The target is a tetratricopeptide repeat-containing protein from Sinomicrobium oceani, or possibly one domain of it. Its binding site is almost entirely helical, with aromatic and aliphatic side chains set among amides and charged groups.

Target sequence: MSEVCLNHIEEYWKSRTVASNTLFNEEKYTEALAGYKEALYRAEVLNNHFETCKSSEIPFIQIYMISCNNMAFTYLEMKQQKKAEAILRRSMYYLLHQLRKKAMKDCKIMLQKELQRASVSYLHHIDKANRDTQLVTLLESMRATEGKTN

The starting design is a 73-residue minibinder: MTEQEKLIKALEKVMKGYRPFPYYVVESVKQEGITTVDELAEFFKKNKIIRQLLRSSPKAIESILKKVKEELK

Here is the predicted structure of the unmutated complex.
Amino acid sequence: MSEVCLNHIEEYWKSRTVASNTLFNEEKYTEALAGYKEALYRAEVLNNHFETCKSSEIPFIQIYMISCNNMAFTYLEMKQQKKAEAILRRSMYYLLHQLRKKAMKDCKIMLQKELQRASVSYLHHIDKANRDTQLVTLLESMRATEGKTN
Amino acid sequence: MTEQEKLIKALEKVMKGYRPFPYYVVESVKQEGITTVDELAEFFKKNKIIRQLLRSSPKAIESILKKVKEELK
């Protein structure tokens, strides 16, 4: 896919996100969610062409994370914690997957920063009863080893 | 309240109309350890996608920074 096509997809993502933010602030959460889902689909297309996104300076990682966060917070306003949990969990496994790729070596620091932010956000916004136990164990393990020496 | 906590509270108040995006911005500001309006200005300068989603007018960013500064007084 060409840089011109990817730039159009990025512009559509921005337009859809901004329009959905307006709906969110009007408390039209079902409509906002539909728009955020369309934005997430575009974020996925950008990620499928990540090498061209890198050369075009399209921030495909941040775009994906913002899309997931917007959906999650819309679900939270709709009192659908389990759905919010699921999309936040999906976004963190996306970051973990990207961290395993040799092609993402140059993005490692940014991916680690996003994962740390996302883990704090998940633990803050998702009630303990709705949290995924395996994910929580993983996140706690990662924070514990950060503080250890020798 | 710490200086960062004061800054975050001010930023959250100023950014009410940009929800749900302020959660991502605020969480990013916390992670970077930003405590002053000057540091916040530099953060916005370096983060293109954040500027673009805040209706990327220089007036919009300037207005946000000015309002945060007023809230800290």

All structures here, and all verdicts on whether a mutation strengthens, weakens or maintains binding, come from computation rather than measurement.

At the start, the binder's second helix lays P20 against target F24, Y36, N70 and F73, and Y24 against target I66, E114 and R117. Its fourth helix brings I49 and L53 to target W13 and I66. Each design is made from the running best and compared with it.

## Design 1: position 19

R19->Y is predicted to diminish binding sharply. In the binder loop before the second helix, arginine rests on target F24 and forms a backbone hydrogen bond to target N25. Tyrosine keeps neither contact and only grazes target N21 and N25. Its rigid ring apparently cannot follow the path of the flexible arginine chain.

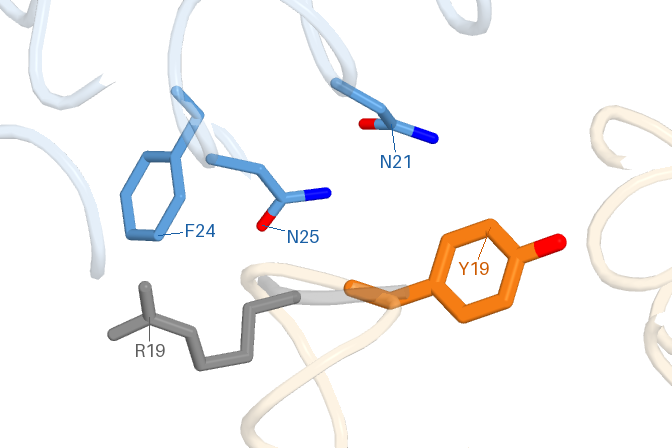
R19->Y near target N21, F24 and N25, with the old side chain gray, the new one orange and target residues blue. Dashes in these pictures mark polar contacts in a single prediction; only those that persist from model to model count as bonds in the text.

## Design 2: position 21

F21->N is inferior by the score. Phenylalanine covers target I66, whereas asparagine merely brushes target H125 in a shifted pose. Binder P20 loses target Y36 and N70, and binder R19 loses its backbone hydrogen bond. A small polar residue here may seat this end of the helix poorly.

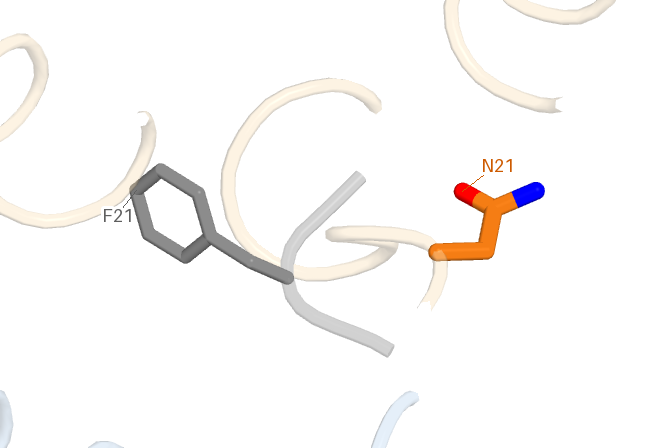
F21->N, with the old binder laid onto the new pose and no target residue close enough to draw.

## Design 3: positions 17, 20 and 49

Together, G17->L, P20->R and I49->N are predicted to destabilize the complex severely, and the binder cannot be placed reliably. Glycine had made a backbone hydrogen bond to target N25, while proline and isoleucine occupied two largely nonpolar patches. Polar replacements plausibly suit neither patch, but the three effects cannot be separated.

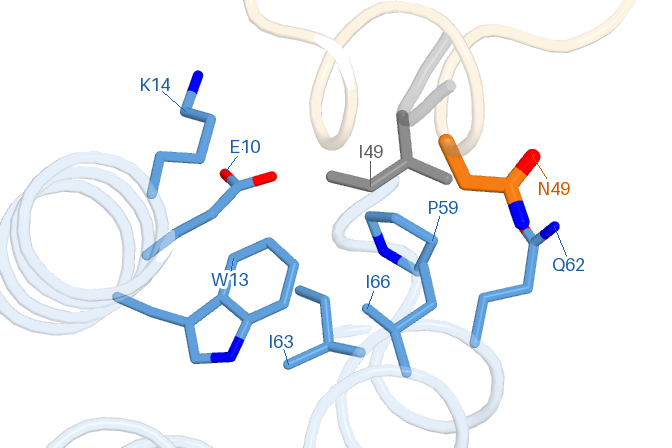
I49->N laid onto the earlier pose, with target E10, W13, K14, P59, Q62, I63 and I66.

## Design 4: position 49

I49->L is predicted to boost binding and is carried forward. Leucine keeps isoleucine's contacts with target W13, P59, Q62 and I66, and adds target I63. The two side chains are equal in size, so moving the branch one carbon outward probably gives a closer fit to this hydrophobic patch.

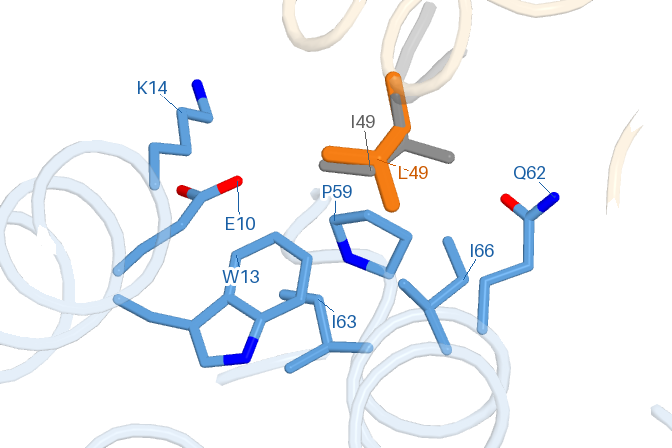
I49->L among target E10, W13, K14, P59, Q62, I63 and I66.

## Design 5: positions 18 and 53

The pair Y18->Q and L53->I is far inferior by the score. Leucine lies against target W13, K14, T17 and I66, but the pose shifts and isoleucine only skims target N70 and F73. Binder position 18 loses its faint contact with target N25, and its neighbors lose their backbone hydrogen bonds there. Either mutation could drive the rearrangement.

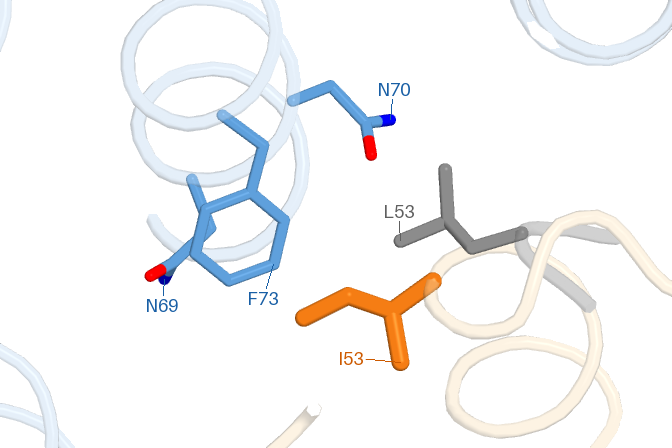
L53->I near target N69, N70 and F73, with the old binder laid onto the new pose.

## Design 6: position 68

V68->A is predicted to stabilize the complex and joins the running best. Neither residue, in the binder's fifth helix, makes lasting contact with the target. Binder Q31 gains a hydrogen bond to target Q116, while binder E27 loses its salt bridge to target R117 and its contacts with target S121. The benefit seems indirect, and these exchanges do not explain it.

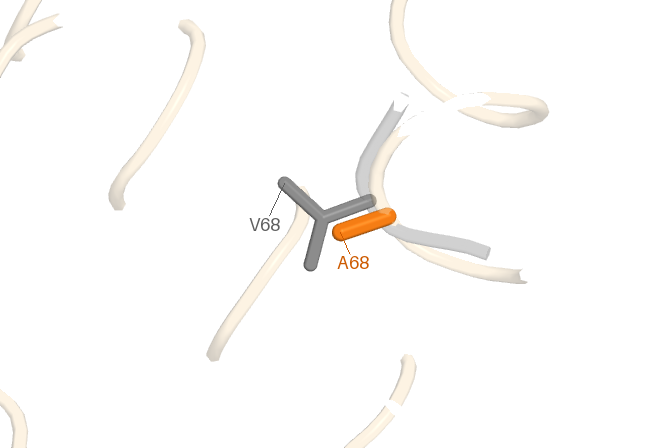
V68->A, with no target residue near enough to draw.

## Design 7: position 19

With R19->Q, the design is far inferior by the score. Glutamine preserves both the packing against target F24 and the backbone hydrogen bond to target N25, and binder Q31 gains contact with target R117. A positive charge is removed, but the contacts do not account for so large a drop.

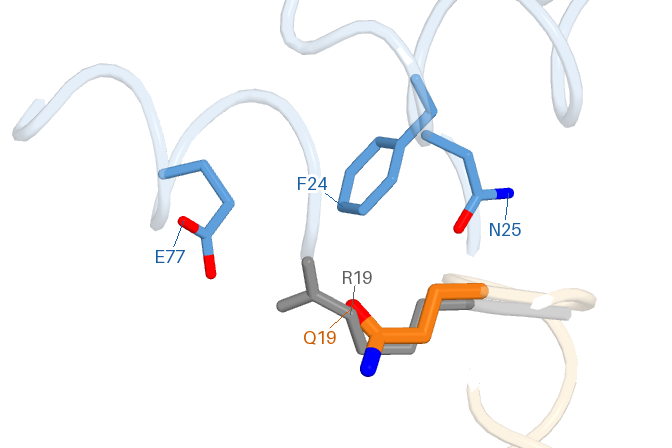
R19->Q beside target F24, N25 and E77.

## Design 8: positions 23, 32 and 52

Combining Y23->E, E32->D and Q52->E is predicted to diminish binding. Binder position 23 keeps target F73 but loses target H125, and position 32 retains its salt bridge to target K113. Binder E52 trades a hydrogen bond to target K14 for a salt bridge, but sits near the like-charged target E10. The lost ring or this repulsion may outweigh the gains, which include a salt bridge from binder R19 to target E77.

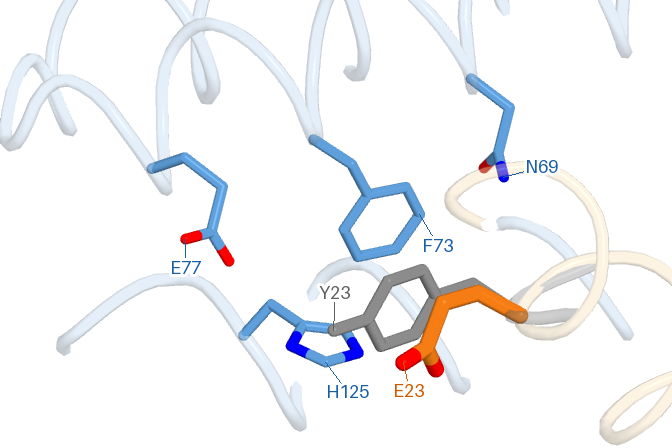
Y23->E with target N69, F73, E77 and H125.

## Design 9: positions 21 and 31

F21->R with Q31->R is predicted to destabilize the complex greatly, leaving no dependable binding geometry. Phenylalanine had touched target I66, and glutamine had hydrogen-bonded to target Q116 and the backbone of target K113. One new charge would face nonpolar surface and the other a basic region, so either could be responsible.

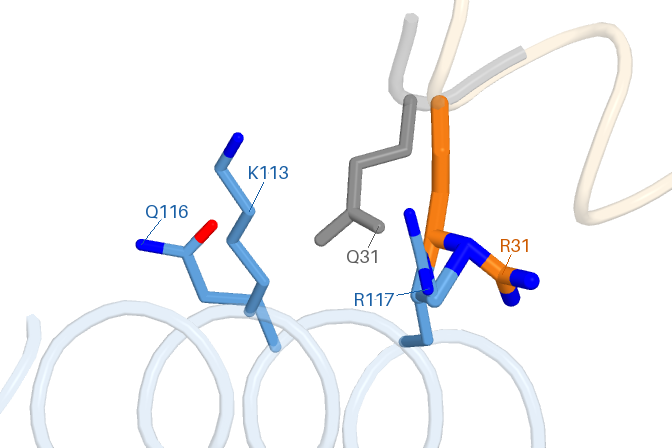
Q31->R with target K113, Q116 and R117.

## Design 10: position 52

Q52->D is about level by the score, so the running best keeps glutamine. Aspartate stays against target K14 and replaces the hydrogen bond with a salt bridge. Binder K48 now also lies near that lysine, and their repulsion may offset the new attraction.

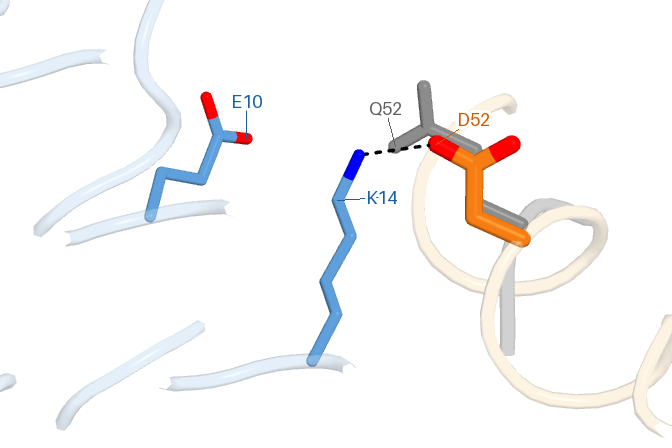
Q52->D beside target E10 and K14.

## Design 11: positions 19 and 52

The design bearing R19->A and Q52->P is far inferior by the score, and its position on the target is uncertain. Alanine removes most of the chain that lay on target F24. Proline cannot reproduce glutamine's hydrogen bond to target K14 and may distort the binder's fourth helix. Either loss could matter.

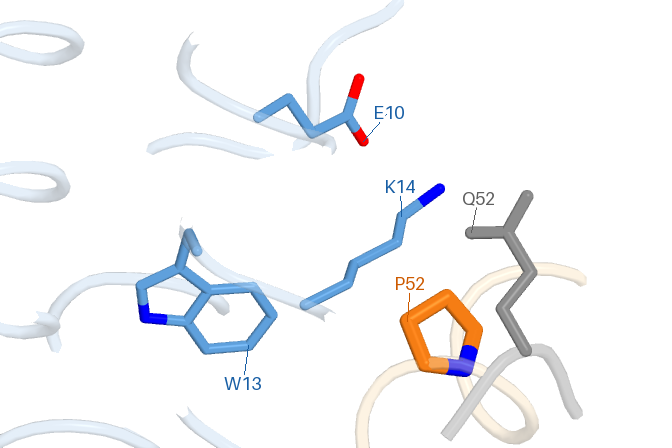
Q52->P laid onto the earlier pose, near target E10, W13 and K14.

## Design 12: position 24

Y24->T is predicted to diminish binding drastically, and no credible pose emerges. Tyrosine packs against target I66, E114 and R117 while hydrogen-bonding to target Q62, E114 and R117. Threonine also has a hydroxyl, but is presumably too short to cover the nonpolar surface and reach those polar partners.

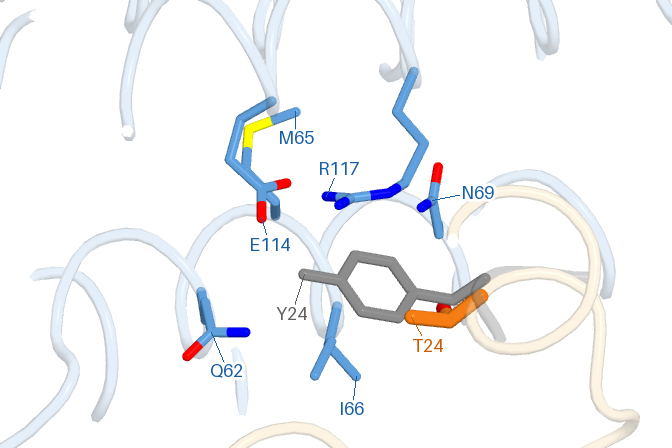
Y24->T laid onto the earlier pose, with target Q62, M65, I66, N69, E114 and R117.

## Design 13: position 49

L49->R is predicted to destabilize the complex profoundly. Leucine nestles among target W13, P59, Q62, I63 and I66, whereas the arginine variant has no well-defined placement. Burying a long, charged side chain in this mostly nonpolar patch probably strips away its water without supplying a compensating partner.

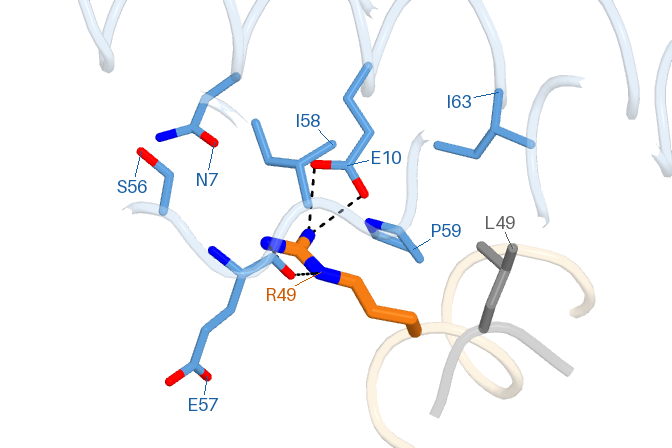
L49->R with target N7, E10, S56, E57, I58, P59 and I63.

## Design 14: position 53

By the score, L53->F is far inferior. Leucine contacts target W13 and I66, but phenylalanine lies on target T17 and V18 instead, and binder Q52 loses its hydrogen bond to target K14. Although binder E27 regains its earlier contacts, the ring seems too bulky for leucine's place.

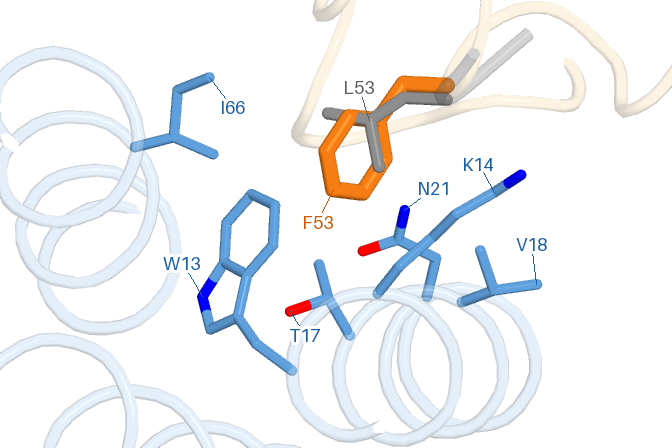
L53->F among target W13, K14, T17, V18, N21 and I66.

## Design 15: positions 19 and 22

R19->Q together with P22->G is superior by the score, and both are carried forward. Glutamine keeps arginine's contacts with target F24 and N25, while binder position 22 has no persistent target contact before or after. Binder L53 gains target T17, though binder G17 and L49 lose contacts.

Since R19->Q alone fares badly on the same background, P22->G makes the difference in this pairing. Replacing a rigid proline may let the start of the second helix adjust, but glycine is untested alone.

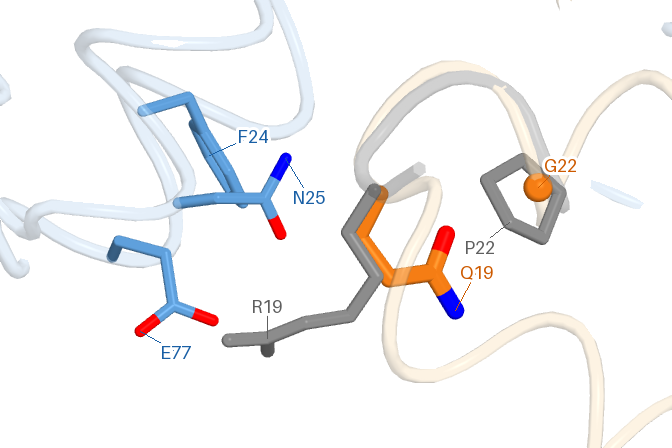
R19->Q and P22->G with target F24, N25 and E77.

## Design 16: positions 21, 28 and 55

F21->L, S28->N and R55->E are jointly predicted to boost binding, and all enter the running best. Leucine gives up target I66 and lightly touches target N21 and N70. Where serine hardly reached target R117, the longer asparagine packs and hydrogen-bonds, as binder Q31 now does too. Binder position 55 has no steady target partner in either form. Fuller engagement of target R117 is a plausible cause, though no mutation is isolated.

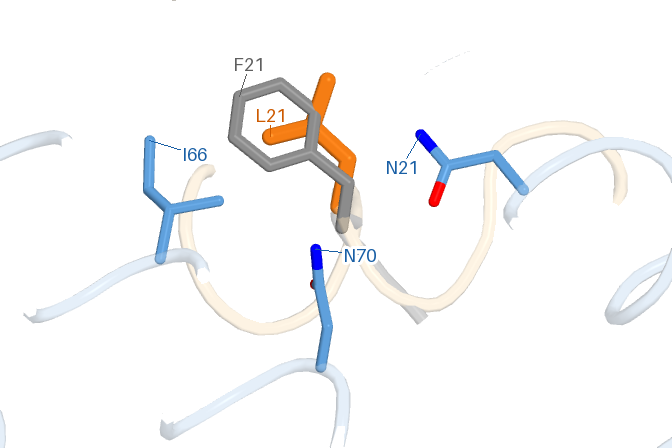
F21->L near target N21, I66 and N70.

## Design 17: position 53

L53->W is predicted to destabilize the complex strongly. Tryptophan keeps target W13 and I66 and exchanges target T17 for K14. However, binder P20 loses target F73, binder L49 loses target I63, and binder Q52 loses its hydrogen bond to target K14. The large ring probably pushes other contacts out of register.

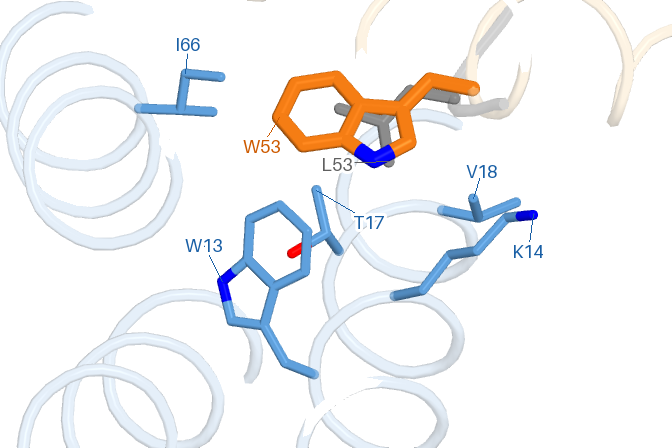
L53->W among target W13, K14, T17, V18 and I66.

## What the target wants

Design 16 is the overall best, far superior to the start by the score and with a confidently predicted interface. It carries R19->Q, F21->L, P22->G, S28->N, I49->L, R55->E and V68->A.

Final sequence: MTEQEKLIKALEKVMKGYQPLGYYVVENVKQEGITTVDELAEFFKKNKLIRQLLESSPKAIESILKKAKEELK

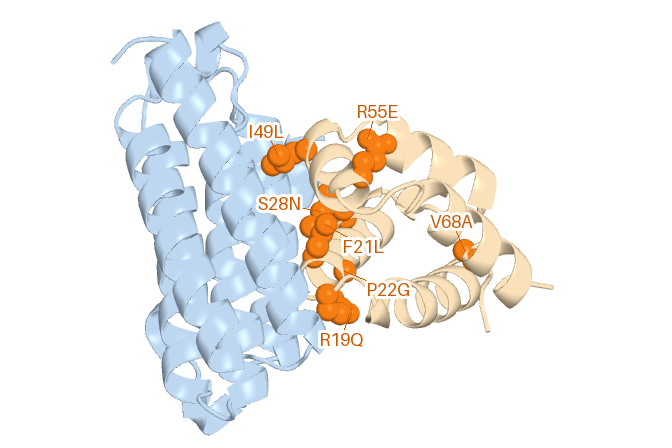
The final complex, with the target pale blue, the binder pale orange and side chains that differ from the start as orange spheres.

The predictions favor closely fitted nonpolar side chains on two patches. Around target W13 and I66, leucine is the best residue tried at binder positions 49 and 53. Around target F24 and F73, the best design retains compact P20 and aromatic Y23, with binder Q19 making a backbone hydrogen bond to target N25. Binder Y24 supplies both a ring for target I66 and a hydroxyl for target E114.

Beside the target's basic residues, the favored design offers amides and acids: binder E27, N28 and Q31 meet target R117, binder Q31 and E32 meet target K113, and binder Q52 meets target K14, where aspartate does about as well.

The predictions disfavor arginine at binder position 49, aromatic bulk at 53, tyrosine at 19, and small polar residues at 21 or 24. They also reward some changes outside the contact surface: alanine at 68 helps, and glutamine at 19 is favored only alongside glycine at 22.